Mutating a nanobody against a Tahibacter response regulator

The starting design is a nanobody that rests all three of its binding loops, CDR1 to CDR3, on a patch of helices and loops in its target, a response regulator receiver domain-containing protein from Tahibacter. All structures and binding changes described here come from computation, and none from experiment.

Target sequence: MNQADVWSGGKAVVVDDNAASAFLLADFLRMIGHRADVLASAQLDVLVDAILAKEPDLVFLDLMLGQLSGHDVARVLRERGCEAYLVAVTGWGEPDDQKFSLDVGFDEHWTKPLDTSRVEVFMREKPRRSSKAAA

Starting nanobody: DVQLQASGGGSVQAGGSLRLSCVASQNLPLSALLGWYRQVPGSQRERVALISGGYPSYAGSVEGRFTISRDNAKNSIYLQMNNLKPEDSAVYYCRAPGYGDYWGQGTQVTVSS

The two are predicted to dock like this:
Amino acid sequence: MNQADVWSGGKAVVVDDNAASAFLLADFLRMIGHRADVLASAQLDVLVDAILAKEPDLVFLDLMLGQLSGHDVARVLRERGCEAYLVAVTGWGEPDDQKFSLDVGFDEHWTKPLDTSRVEVFMREKPRRSSKAAA
Amino acid sequence: DVQLQASGGGSVQAGGSLRLSCVASQNLPLSALLGWYRQVPGSQRERVALISGGYPSYAGSVEGRFTISRDNAKNSIYLQMNNLKPEDSAVYYCRAPGYGDYWGQGTQVTVSS
Repeated sequence: MNQADVWSGGKAVVVDDNAASAFLLADFLRMIGHRADVLASAQLDVLVDAILAKEPDLVFLDLMLGQLSGHDVARVLRERGCEAYLVAVTGWGEPDDQKFSLDVGFDEHWTKPLDTSRVEVFMREKPRRSSKAAA
Repeated sequence: DVQLQASGGGSVQAGGSLRLSCVASQNLPLSALLGWYRQVPGSQRERVALISGGYPSYAGSVEGRFTISRDNAKNSIYLQMNNLKPEDSAVYYCRAPGYGDYWGQGTQVTVSS
């Protein structure tokens, strides 16, 4: 891949109530040339406000945030006009339904563990929201 | 594995109503995805209705006729089924996707014309 074609300088937000996982992903995103913020809150409106204030290009959003559903966060973000690319992140023993995630406003649905090579390939181009359904 | 026990099935004439209930074996967080599936003998289980937090989603064949709801104090979800049709006849199961592979016995719904 030509170095000049690789996206950098994007604004990412990572939302996960597991601080170690969140900081590892954020650190990796910074290493490959992006800005990344880690956010967490148990309160829906507080978390949504914090995400919107960052004006992100994309959000990695865990579907289980303690008692708070990442599905509700995504729905409210879209209702407030958020245009960030939203990636649902789930693991074993957590919500795992791609269609439901897309229906509430996510652009993609990823199952843990998040391979750094997959993240790096994904981040090569600025993700763009599309009317095309994920196939 | 979380086990969910479905109940409330029965026989009803077309156009009738039934309300299914499901109780989880342990407390689930509000973030859990919960829902109803159904199976006709010889076919795969199909998704009927799911809910996560306050957001429900329905299969097209039941939208407008069925309503999923959740009572967190009772660790339960419900399926209100109105205007039932013979094609709604099936064994209904409740499940929390991602919380194991237990389906249980389900509850039979039989709709006669």

Residues are numbered sequentially along each chain, without an antibody numbering scheme. CDR1 lies along the target loop from Met64 to Ser69. CDR2 hydrogen-bonds to the target's Ser69, His71 and Asp72 and gathers around its Phe100, while CDR3 reaches its Met64 and Gly93. Each round mutates the best design so far, called the incumbent.

What happens when L50V and G98E are made together? Binder Leu50 rests against target Phe100, and binder Gly98 shares a backbone hydrogen bond with target Gly93. The modelled interaction gets weaker, and the variant has no reliable pose. Valine may be too short to reach the ring, or glutamate may sit badly near the target's acidic residues.

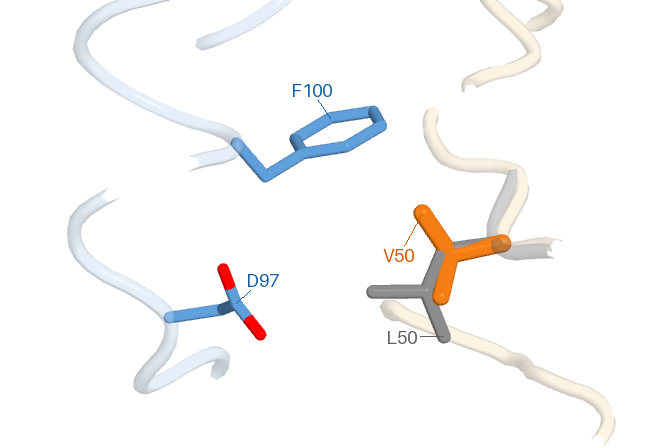
L50V laid onto the earlier design's pose, with the old side chain gray, the new one orange, and target Asp97 and Phe100 blue. These views use one predicted model apiece and draw its polar contacts as dashes; some don't hold up in repeat predictions, and the text doesn't count them.

How do S31R and G54H fare? Binder Ser31 touches target Met64 and Ser69 and hydrogen-bonds to the Gly66 backbone, while the backbone of binder Gly54 bonds to target Asp72. The pair is expected to hurt. No dependable arrangement emerges, but either larger side chain could crowd a close polar contact.

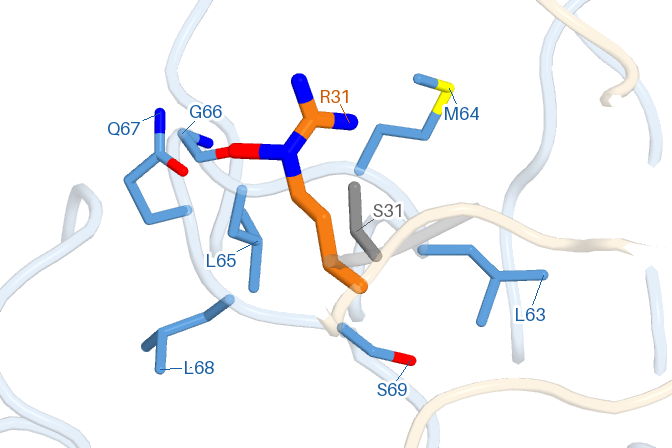
S31R beside target residues Leu63 through Ser69.

What do L33W and L50M do to the interface? Both binder leucines lean on target Phe100, and Leu33 also meets target Pro95 and Asp97. These mutations are predicted to destabilize the complex, leaving its geometry uncertain. Both replacements are hydrophobic, which suggests that shape matters here as well as greasiness.

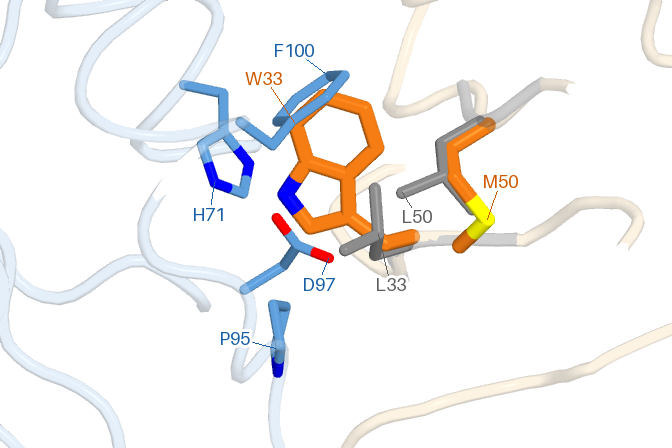
L33W and L50M laid onto the earlier pose, with target His71, Pro95, Asp97 and Phe100.

What is the effect of Y55G alone? In CDR2, Tyr55 lies against the target's helical residues Arg75, Phe100 and Val104. The mutation is predicted to be harmful, and the nanobody cannot be placed with confidence. Glycine probably gives up the broad surface that the ring lays over these residues, and it may also loosen the loop.

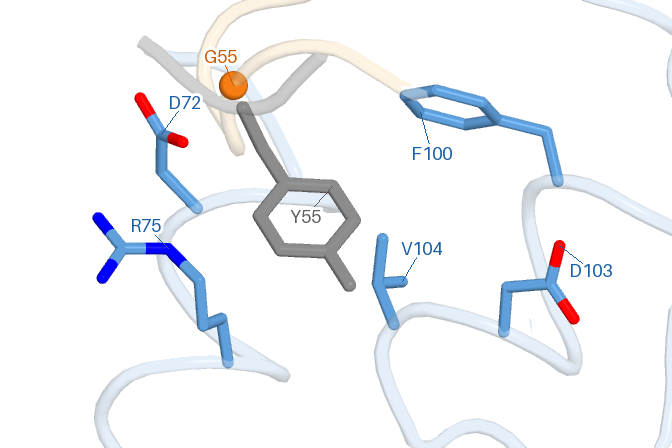
Y55G laid onto the earlier pose, with target Asp72, Arg75, Phe100, Asp103 and Val104.

How about S31Q with Y55H? Binder Ser31 holds the target backbone at Gly66, and binder Tyr55 covers the patch around target Phe100. The modelled interaction weakens, with no trustworthy contacts to inspect. Glutamine may be too long for serine's place, or histidine too small and polar for tyrosine's.

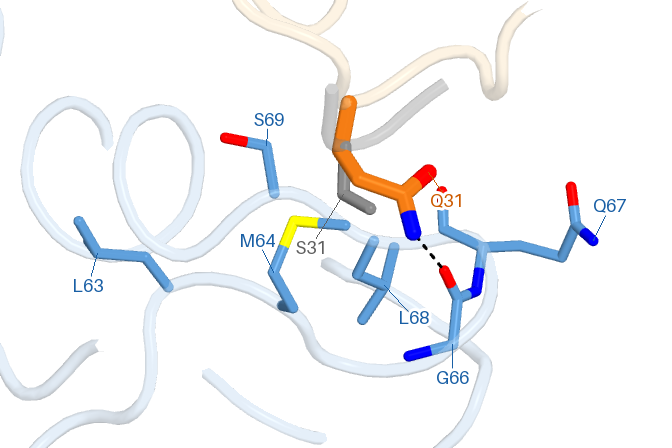
S31Q with target Leu63, Met64, Gly66, Gln67, Leu68 and Ser69.

What follows from G53H? This CDR2 glycine only grazes target Ser69 and Asp72. Histidine is expected to hurt, so the starting design remains the incumbent. The variant's position is unresolved, but a side chain here may lack room or disturb a turn between the binder's hydrogen-bonding Ser52 and Gly54.

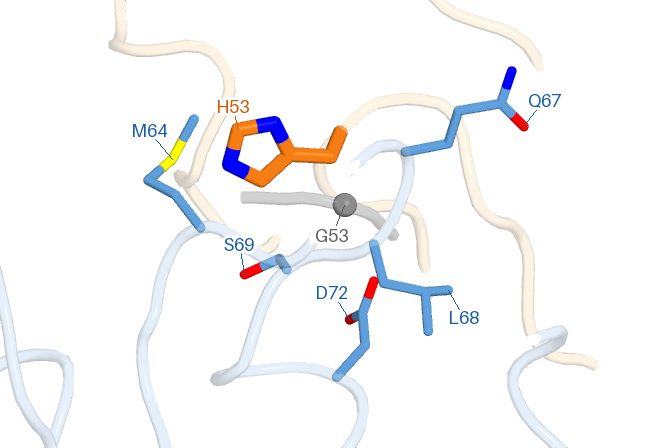
G53H with target Met64, Gln67, Leu68, Ser69 and Asp72.

What does P97A change? In CDR3, Pro97 makes only glancing contact with target Glu94, Pro95 and Asp96. The modelled interaction gets much stronger, and this variant becomes the incumbent. Ala97 now sits against target Trp92, and the backbone of binder Gly98 hydrogen-bonds to that same residue. Binder Arg95 also gains contact with target Glu94 and a salt bridge to target Asp97. Proline's ring restricts the backbone, so removing it plausibly lets the loop settle and brings its neighbours into play.

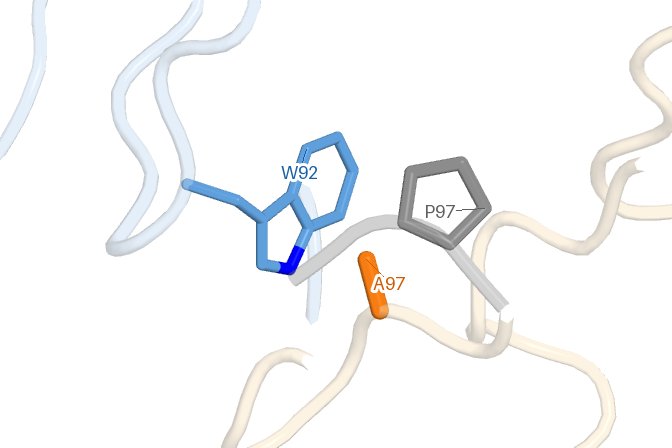
P97A beside target Trp92.

How does the new incumbent respond to P56A and G98A? Pro56 in CDR2 brushes target Phe100, and Gly98 in CDR3 makes its backbone bond to target Trp92. The pair is predicted to stabilize the complex, and both mutations are carried forward with P97A. Ala56 has no consistent target contact, while Ala98 keeps the hydrogen bond and adds packing against target Met64. A methyl group meeting methionine is a reasonable explanation, though Ala56 could also contribute through loop shape.

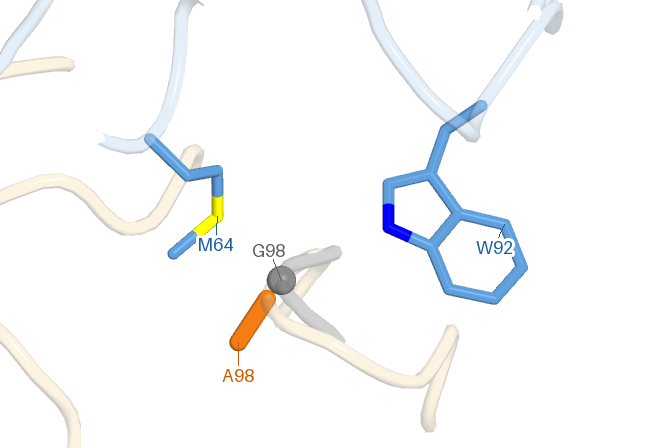
G98A with target Met64 and Trp92.

What comes of S52Y and S57I, both in CDR2? Ser52 hydrogen-bonds to target Ser69 and His71 and nestles against His71 and Phe100, and binder Ser57 also touches that phenylalanine. The modelled interaction becomes far weaker, with no credible pose. Tyrosine carries its hydroxyl much farther out than serine and probably cannot make the same bonds, but isoleucine may share the blame.

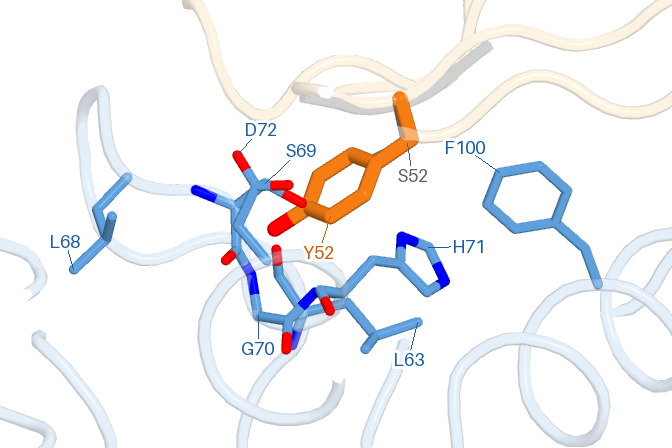
S52Y laid onto the earlier pose, with target Leu63, Leu68 through Asp72, and Phe100.

Where do G53Y and R95K lead? Binder Gly53 skims target Ser69 and Asp72, while binder Arg95 lies against target Glu94 and pairs with Asp97. Together they are predicted to be very harmful, and the binding mode is uncertain. Tyrosine may crowd CDR2, as suspected for histidine at this position. Lysine keeps the positive charge but lacks arginine's reach and flat, branched tip, so it could contribute too.

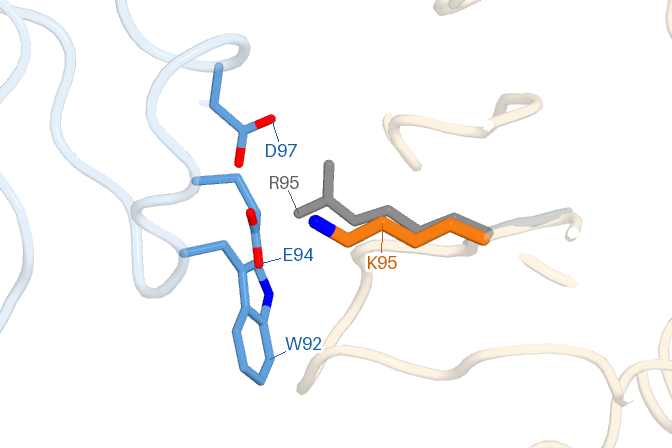
R95K laid onto the earlier pose, with target Trp92, Glu94 and Asp97.

What does S52E do by itself? Binder Ser52 sits among target Ser69, His71 and Phe100, hydrogen-bonded to the first two. The mutation is expected to hurt badly, and it yields no reliable structure of the complex. Glutamate can accept hydrogen bonds, but its length and charge probably suit this snug site poorly.

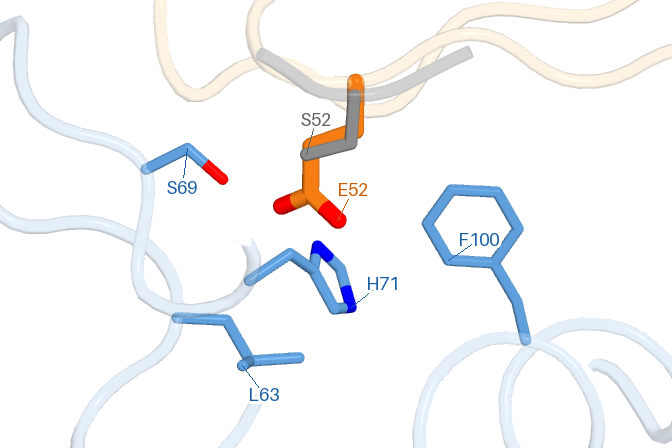
S52E laid onto the earlier pose, with target Leu63, Ser69, His71 and Phe100.

How do P29S and G100F compare with the incumbent? Pro29 in CDR1 now rests on target Met64, and Gly100 in CDR3 lightly touches target Trp92. The pair is predicted to destabilize the complex greatly. Ser29 hydrogen-bonds to the backbone of target Gly66, but the binder's new phenylalanine finds no steady partner. Binder Ser31 also loses its packing against target Ser69, as does binder Tyr99 against target Met64. The new bond apparently cannot offset this lost packing, which either mutation might cause.

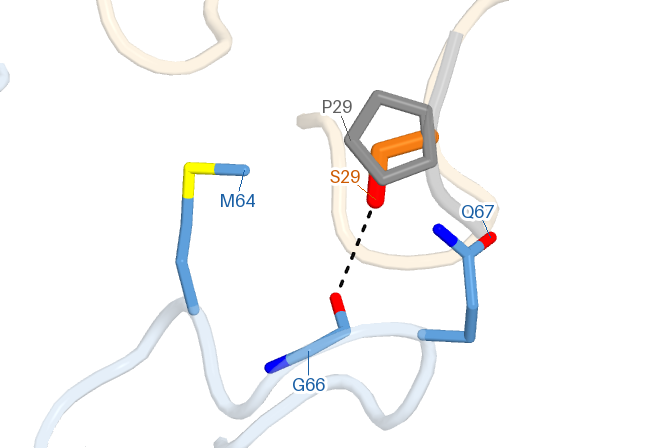
P29S with target Met64, Gly66 and Gln67.

What about P29I with A97L? Binder Pro29 contacts target Met64, and binder Ala97 contacts target Trp92. The modelled interaction gets weaker. Ile29 reaches target Met64, Gly66 and Gln67, and Leu97 still meets Trp92, but binder Arg95 no longer lies against target Glu94. Leucine may nudge CDR3 out of position, or CDR1 may miss proline's stiffness; the contacts do not settle which.

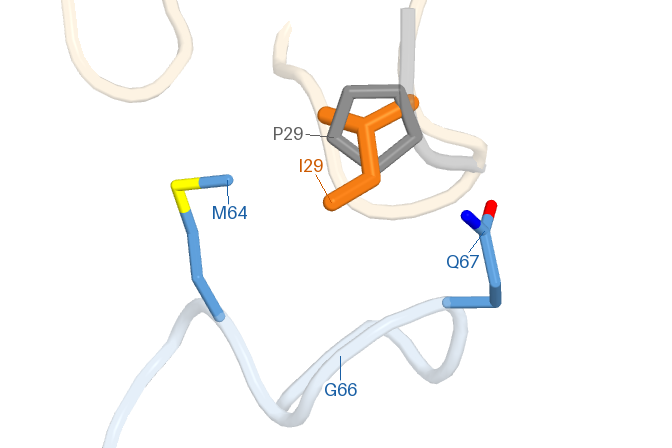
P29I with target Met64, Gly66 and Gln67.

How does Y99W play out? Tyr99 in CDR3 leans on target Met64. The mutation is predicted to be harmless but brings no clear gain, so the incumbent stays. Tryptophan makes only faint contact with Met64, suggesting that close packing from this position is not essential.

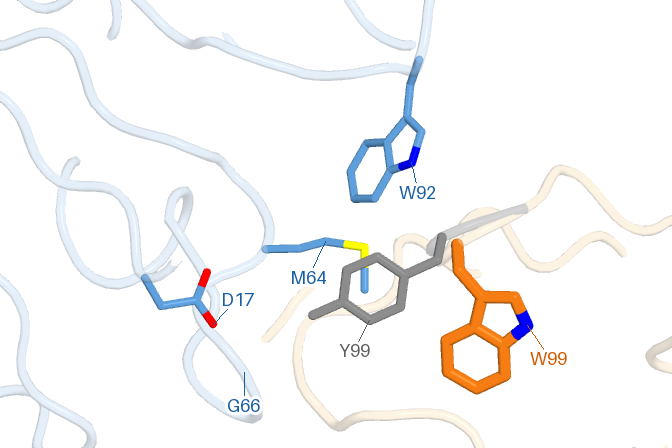
Y99W with target Asp17, Met64, Gly66 and Trp92.

What is the result of S52I? Binder Ser52 bonds to target Ser69 and His71 beside the ring of Phe100. The modelled interaction gets much weaker, and no pose can be trusted. Isoleucine might seem a good neighbour for an aromatic ring, but it adds bulk and its side chain cannot hydrogen-bond. Taken with glutamate and tyrosine, it points to a site that needs both small size and polarity.

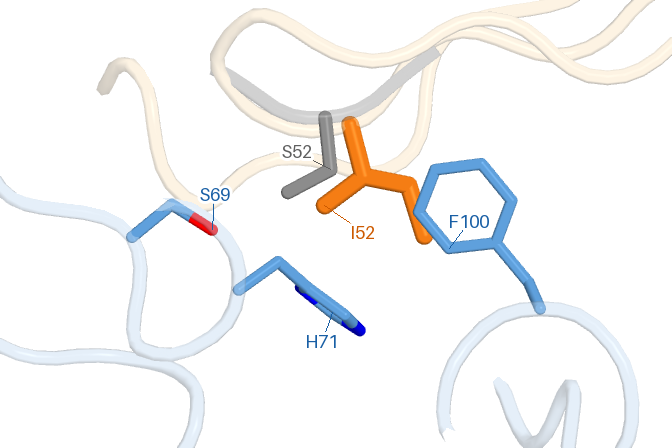
S52I with target Ser69, His71 and Phe100.

The best design overall carries P56A, P97A and G98A. Its interface is confidently modelled, and its predicted interaction is far stronger than that of the starting nanobody.

Final nanobody: DVQLQASGGGSVQAGGSLRLSCVASQNLPLSALLGWYRQVPGSQRERVALISGGYASYAGSVEGRFTISRDNAKNSIYLQMNNLKPEDSAVYYCRAAAYGDYWGQGTQVTVSS

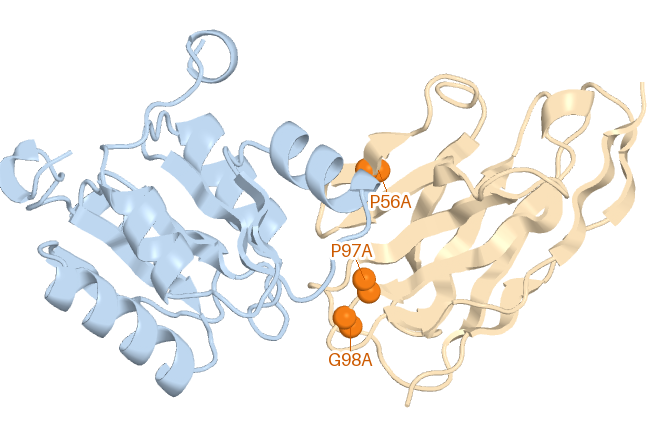
The whole final complex, with the target pale blue, the binder pale orange, and the side chains changed by P56A, P97A and G98A as orange spheres.

Against this target, the predictions favor a binder that surrounds target Phe100 with the hydrophobic Leu33 and Leu50, the aromatic Tyr55 and the small Ser57. The clearest preference is for serine at binder position 52, bonded to target Ser69 and His71, with glycine beside it at 53. Binder Pro29 and Ser31 along the target's Met64 loop, and binder Gly54 at target Asp72, also look worth keeping, though they are tested only in paired mutations.

In CDR3, the predictions favor alanine at 97 against target Trp92 and, less certainly, alanine at 98 against target Met64, while 99 accepts tyrosine or tryptophan. Positive charge complements the acidic residues nearby: in the final model, binder Arg95 pairs with target Asp97, and framework Arg47 with target Asp96. The changes to avoid are proline at binder position 97, removal of the ring at 55, and bulky or charged replacements for the small residues where CDR1 and CDR2 come closest to the target.